# Side chains at a nanobody interface with a Deinococcus regulator

The target is a sensory transduction regulator from Deinococcus, or possibly one domain of it.

Target sequence: MTEQKAVKVARPRSRTAVVKEAVSPMIALRTMLEAHGFSVQDDPEVGLSFMFEGGQYYLPLQSGDQEFYHLLFPNFWALDSDEEYGRALFACDAVNREAKLVKVHTAKSDVWAGVEALHASPEAFIAQLPRYLVLVQEAVRAFREVMLAALEEIEVAAGVS

Starting nanobody: QVQLQESGGGLVQPGGSLRLSCAASGRIPSRDIVSWFRQAPGKEREFVATANWSSDSAFYADSVQGRFTVSRDNAKNTVYLQMNSLKPEDTAVYYCAIREIGGLGSSSRYWGQGTQVTVSS

Co-folded model of the target and the binder:
């Protein structure tokens, strides 16, 4: 257990910097998520994760831009063939043309959805998180609907209904 | 209720081109999809292409990939099927259809009346 280096009491560098370095955006996010009743997992390679309405969502590790926040819903549709991959690209475009704030895209052999947004603080992001979760769920539902509709077009034409 | 009218079919030589039109009589929601199908005499109806009504993004049957392209003219409320490098096996009646996203299978699809394409020497 080598975390003691990261947990040691931070030495003051400057009066203002000491306060900011003691409370990182990720620590603040975890604290606020737990205060709202989420069971949060902290993965040092990925970031925070939590369950919401049967799905596992992620807040990836903060980048150098401290105003950038990312809600990620990865791997919600596995892609098992070239035909399915082609339909997924079509479905991603169909959804992204209409979805507010959400990007849906292929990643390797899966489909991902996420919201990327700028906020002045972790508190501001958390205040919007319920809305972002709804937007992601709506985009995922729309993606699934397009995938199934496109498959039915192929199957009806082939006499398979 | 929206009505669909295909046009632009005709007789063309192998290797030639045709552009089919699918004109809608009323507003189509931007999320709805348009599909092209074809049916040759004595054969089952075959999927050709599916596109979003509001975009050029499309998915094609393998038999036409790279030769057929969907496009649109928003001002005319019309979707096109550009058919290049035509072959005798492309001979068929071509149909367009609109499918509502979130509809219940075939009951939510609107069909046009079809336009004949004949590829022959």
């Amino acid at each position: 257990m080598t975390e003691q280096k990261a947990v040691k009491v931070a030495r003051p560098r400057s009066r203002t910097a000491v306060v900011k370095e003691a409370v990182s955006p990720m620590i603040a996010l975890r604290t606020m998520l737990e205060a709202h009743g989420f069971s949060v997992q902290d993965d040092p390679e990925v970031g925070l994760s939590f369950m919401f309405e049967g799905g596992q969502y992620y807040l990836p590790l903060q980048s150098g831009d401290q105003e950038f926040y990312h809600l990620l819903f990865p791997n919600f549709w596995a892609l098992d063939s070239d035909e399915e991959y082609g339909r997924a690209l079509f479905a991603c475009d169909a959804v992204n043309r209409e979805a507010k704030l959400v990007k849906v895209h292929t990643a390797k052999s899966d489909v991902w959805a996420g919201v990327e947004a700028l906020h002045a603080s972790p508190e501001a992001f958390i205040a919007q998180l319920p809305r972002y979760l709804v937007l992601v769920q709506e985009a995922v539902r729309a993606f699934r609907e397009v995938m199934l509709a496109a498959l039915e077009e192929i199957e009806v034409a082939a006499g398979v209904s | 209720q929206v009505q669909l009218q295909e046009s632009g079919g005709g007789l063309v030589q192998p290797g030639g081109s045709l552009r089919l039109s699918c004109a809608a009589s009323g507003r189509i929601p931007s999320r709805d999809i348009v599909s092209w199908f074809r049916q040759a005499p004595g054969k089952e109806r075959e999927f050709v292409a599916t596109a979003n009504w509001s975009s050029d993004s499309a998915f094609y049957a393998d038999s036409v990939q790279g030769r057929f392209t969907v496009s649109r003219d928003n001002a005319k409320n019309t979707v096109y099927l550009q058919m290049n490098s035509l072959k005798p096996e492309d001979t068929a009646v071509y149909y367009c259809a609109i499918r509502e996203i979130g509809g219940l299978g075939s009951s939510s699809r609107y069909w046009g009346q079809g336009t004949q394409v004949t590829v022959s020497s």

The site spans two helical stretches of the target. One carries R87, F90, D93, R97 and E98, and the other runs from A142 to I154, mixing alanines with glutamates. Numbering is sequential along each chain and follows no antibody scheme.

All structures and changes in binding here are predicted, not measured. Each mutant is compared with the template, the best design so far, and every swap is in the binder.

## CDR2 and the neighbours of target E153

We begin with A to K at position 58, where the CDR2 alanine only grazes target F90. Predicted affinity worsens. The mutant has no reliable pose, and so slight an original contact explains little.

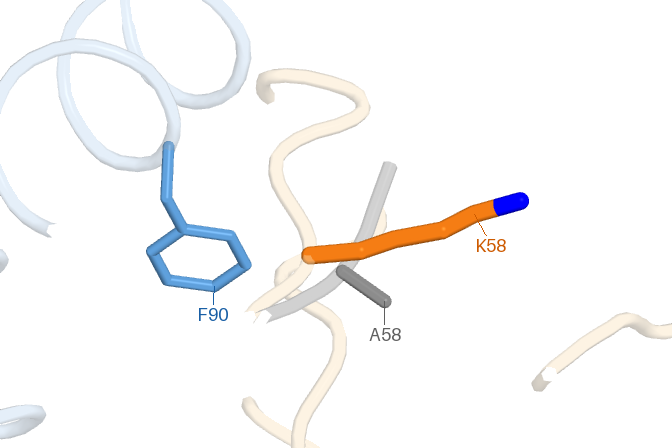
A to K at position 58 on the template's pose near target F90, with the old side chain gray, the new one orange and the target's residues blue. Only one of the repeated predictions is pictured each time, with dashes for its possible hydrogen bonds; the text follows the consensus of the predictions, so the two can differ.

The next mutant combines S to A at position 57, A to V at 58, G to K at 105 and R to Q at 109. In CDR2, S57 hydrogen-bonds to target D93 and A58 brushes F90. In CDR3, G105 has no steady partner and R109 forms a salt bridge with E153. Upon these swaps, the complex is predicted to form less readily. The pose is uncertain, and although two polar partners are removed, no single swap can be blamed.

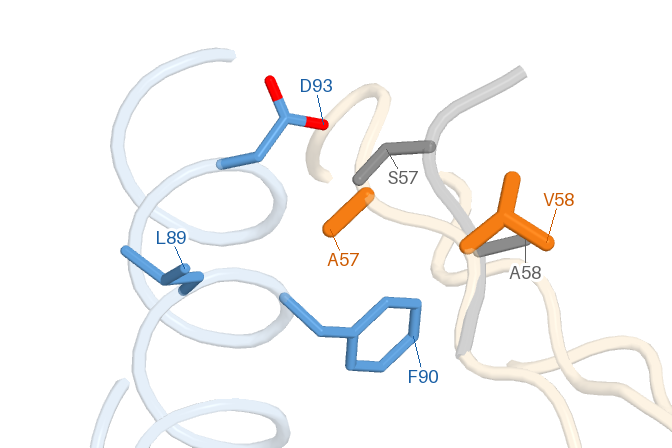
S to A at 57 and A to V at 58 on the template's pose, with target L89, F90 and D93.

Now take R to Q at position 109 alone, replacing that partner of target E153. This is expected to lower affinity. No dependable pose emerges, but glutamine is shorter and neutral, so the missing salt bridge is a likely cause.

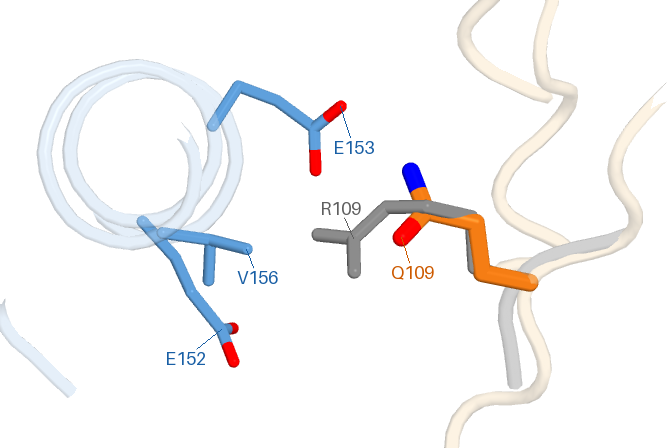
R to Q at 109 on the template's pose, with target E152, E153 and V156.

Consider S to R at position 35, in CDR1, where serine hydrogen-bonds to target E153. Computed affinity falls, and the binder cannot be placed with confidence. Arginine complements glutamate in charge, but may be too large for this spot.

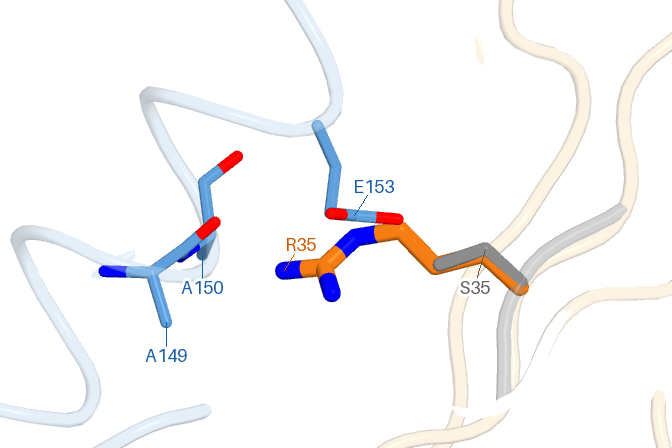
S to R at 35 on the template's pose, with target A149, A150 and E153.

Next is R to H at position 99. This CDR3 arginine rests on target A149 and forms salt bridges with E152 and E153. The modelled complex forms less readily, with no settled pose. Histidine, short and mostly uncharged, probably serves the two carboxylates poorly.

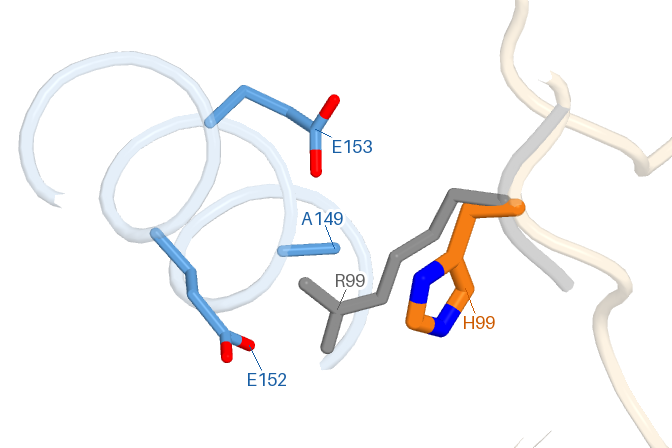
R to H at 99 on the template's pose, with target A149, E152 and E153.

## Around target F90 and A149

I to M at position 33 changes a CDR1 residue lying against target F90 and E153. The swap is expected to raise affinity, and the mutant becomes the template. Methionine keeps both contacts and adds A149, while binder E44 picks up target A158. An unbranched, flexible chain may fit better between the helices.

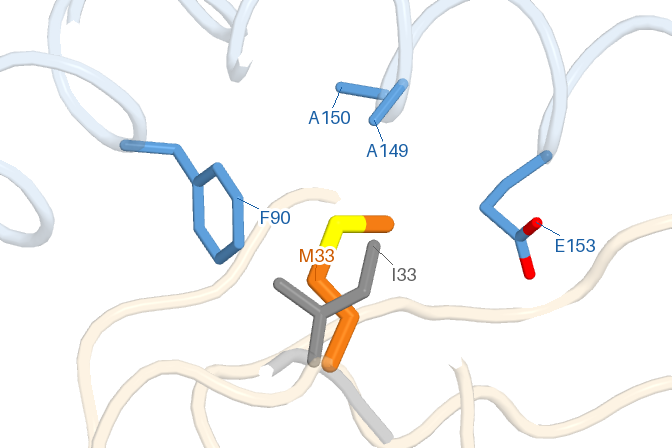
I to M at 33, with target F90, A149, A150 and E153.

Four swaps follow together: S to D at position 55, A to V at 58, R to T at 99 and G to N at 102. S55 hydrogen-bonds to target D93 and leans on R97, while R99 pairs with E152 and E153. A58 and G102 just skim F90 and E145. Predicted affinity drops sharply, and no trustworthy pose results. Adding an acid near D93 and removing a base near the glutamates could both hurt, but their effects are not separated.

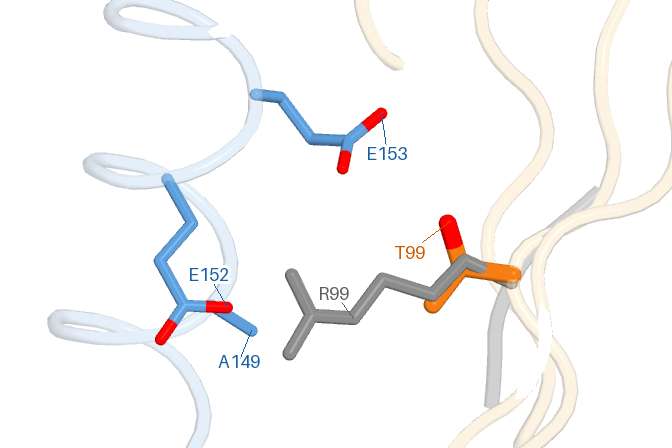
R to T at 99 on the template's pose, with target A149, E152 and E153.

R to K at position 99 keeps the charge of the residue that contacts target A149, E152 and E153. Upon this swap, the complex is predicted to form far less readily. The pose is unresolved, so contacts offer no explanation, but charge alone seems insufficient in this template.

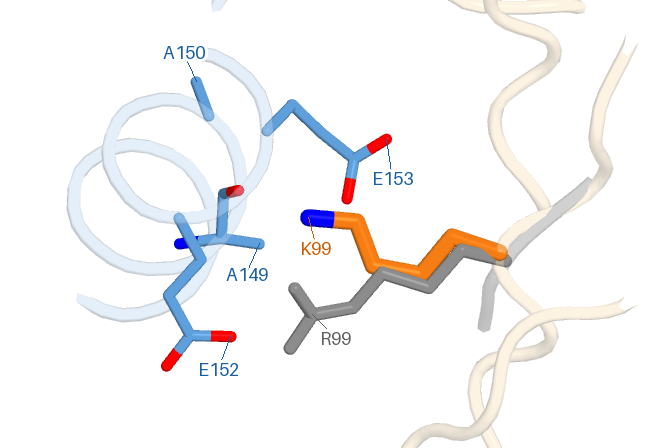
R to K at 99 on the template's pose, with target A149, A150, E152 and E153.

F to L at position 59 replaces a CDR2 ring that touches target R87, F90, A150 and I154. It is expected to raise affinity, and this mutant is the new template. Leucine retains only R87 and F90. Binder M33, E44 and N52 also lose their packing against target E153, A158 and F90, respectively. These losses do not explain the gain, though a smaller side chain may let the binder sit more comfortably.

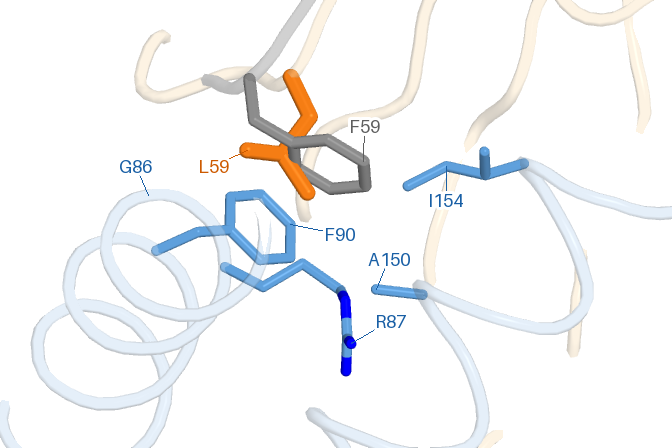
F to L at 59, with target G86, R87, F90, A150 and I154.

R to K at position 99 now returns, on the template carrying L59. Here the arginine lies along target A149, E152 and E153, with salt bridges to both glutamates. Predicted affinity improves, and K99 is carried forward. Lysine preserves the packing but bridges only to E152, and binder S55 loses its hydrogen bond to target D93. Contacts again fail to explain the gain. The two lysine mutants differ only at position 59, so the effect of this swap appears to depend on that residue.

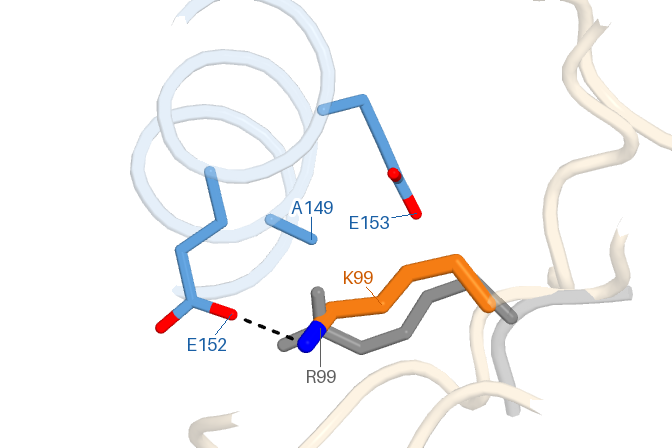
R to K at 99, with target A149, E152 and E153.

## The CDR loops across both helices

Take R to L at position 31, a CDR1 arginine that in this template only grazes target E98. The modelled complex forms much less readily. The binder shifts its pose, and leucine finds no steady partner. The arginine's faint contact does not account for so large a change.

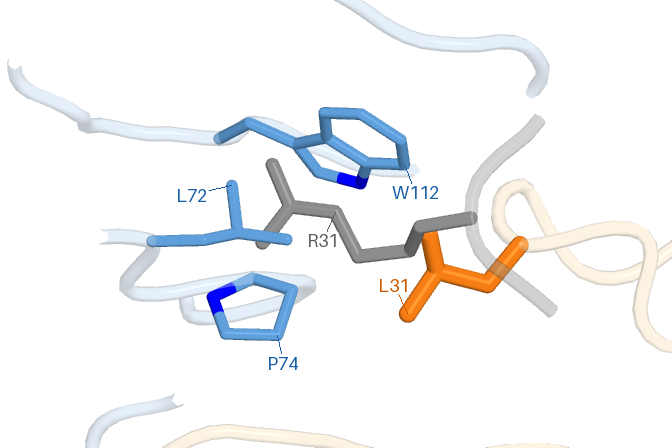
R to L at 31, with the old binder laid onto the new pose, near target L72, P74 and W112.

Another mutant combines T to D at position 50, L to I at 59, G to L at 105 and R to W at 109. T50, in CDR2, brushes target F90 and E153, and L59 rests on R87 and F90. The G105 backbone hydrogen-bonds to E152, and R109 pairs with E153. The set is expected to lower affinity greatly, and it yields no reliable pose. Gaining an acid and losing a base near E153 is a plausible cause, though no swap is isolated.

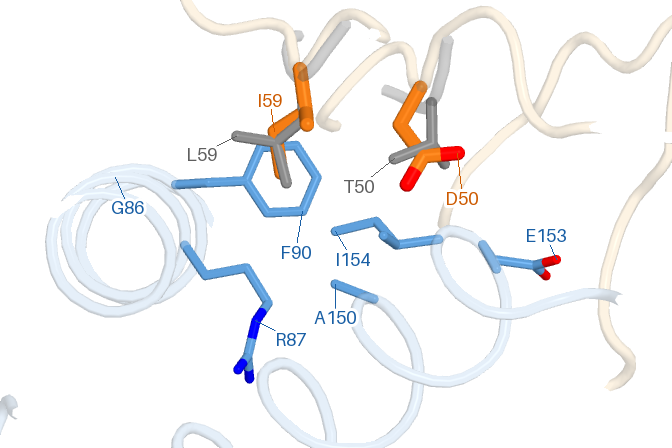
L to I at 59 and T to D at 50 on the template's pose, with target R87, F90, E153 and I154.

Now R to L at position 31 comes with M to L at 33, N to A at 52 and S to G at 55. R31 skims target E98, and M33 contacts F90, A149, A150 and E153. In CDR2, N52 lightly touches F90 and A94, as S55 does D93 and R97. Computed affinity rises, and all four swaps enter the template.

L31 now packs against target A94 and E98, and L33 keeps F90, A149 and A150. A52 and G55 remain marginal. Binder S30 gains packing on target E98, S54 a hydrogen bond to E98, and D56 a salt bridge with R97. Smaller side chains may let the loops settle together. Since L31 alone fares badly, the credit belongs to the combination.

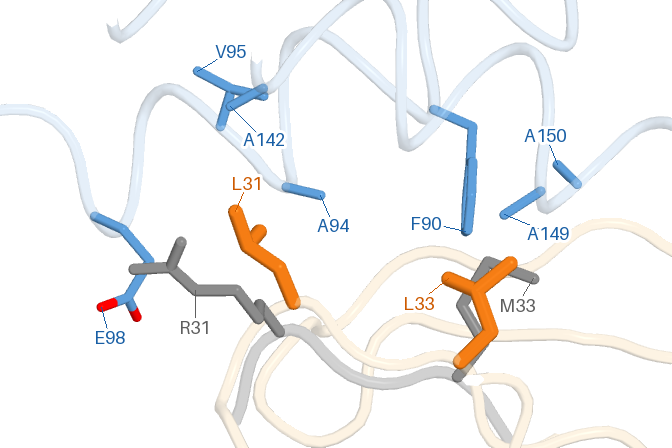
M to L at 33 and R to L at 31, with target F90, A94, E98, A149 and A150.

Next comes S to R at position 54, where the CDR2 serine hydrogen-bonds to target E98 and, through its backbone, to R97. The complex is predicted to form about as readily, so the template stays. The E98 bond goes while the backbone bond survives, suggesting that this side chain matters little.

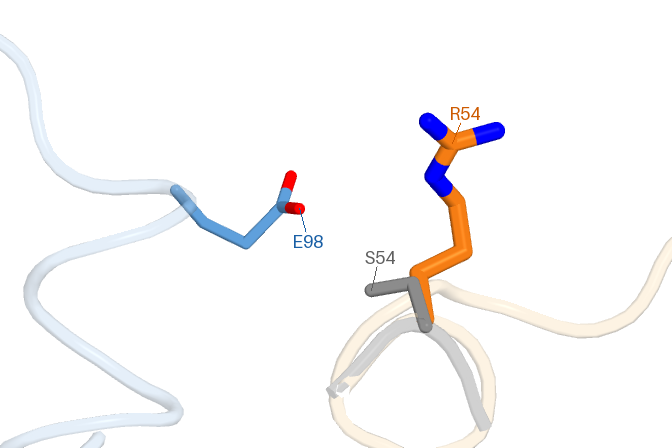
S to R at 54, with target E98.

S to N at position 30 changes a CDR1 residue that touches and hydrogen-bonds to target E98. It is expected to leave affinity roughly intact, and serine is retained. Asparagine makes the same contacts, so either small polar group seems to serve.

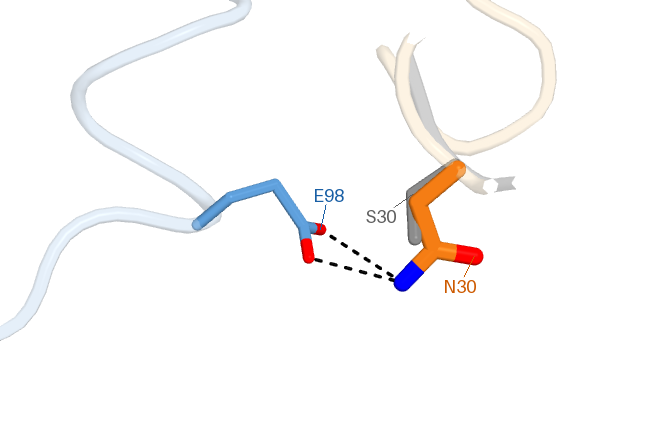
S to N at 30, with target E98.

L to F at position 59 restores the ring where leucine meets target R87 and F90. Predicted affinity worsens sharply, and leucine stays. Phenylalanine keeps those contacts and adds G86 and I154, so touching more of the target need not help. Both comparisons at this position suggest that the ring is too bulky.

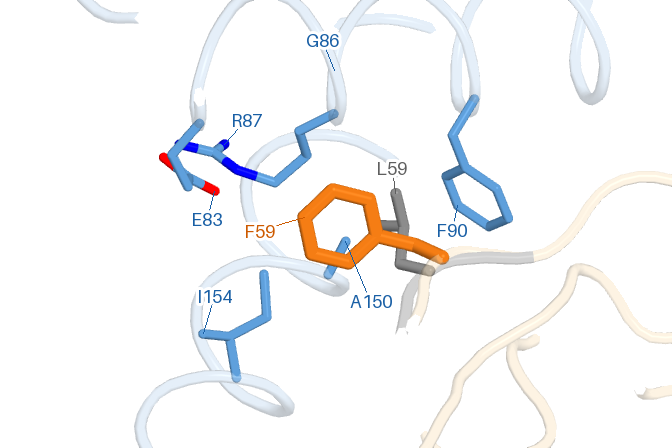
L to F at 59, with target G86, R87, F90, A150 and I154.

## The whole interface

The best design carries L31, L33, A52, G55, L59 and K99. Its predicted binding is far better than that of the starting nanobody, and its interface is modelled with confidence.

Final sequence: QVQLQESGGGLVQPGGSLRLSCAASGRIPSLDLVSWFRQAPGKEREFVATAAWSGDSALYADSVQGRFTVSRDNAKNTVYLQMNSLKPEDTAVYYCAIKEIGGLGSSSRYWGQGTQVTVSS

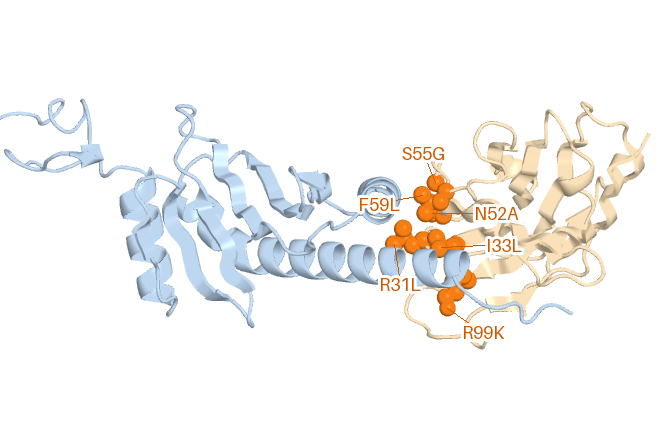
The whole final complex, with the target pale blue, the binder pale orange and the side chains that differ from the start as orange spheres.

The predictions favor medium-sized aliphatic side chains around target F90: leucine at binder position 59, and methionine or leucine at 33, reaching toward A149. Leucine at 31 is favored only alongside L33, A52 and G55. Binder F37, F47 and I101 add packing along the later helix, though they are never varied.

For target E152 and E153, the predictions favor long, positive side chains at binder positions 99 and 109, with lysine preferred at 99 once L59 is present, and a small serine at 35. Along target D93, R97 and E98, the polar contacts come from binder S30, S54, D56 and S57, with some latitude at 30 and 54.

The predictions argue against arginine at 35, lysine at 58, histidine at 99, glutamine at 109, and phenylalanine at 59, especially together with K99.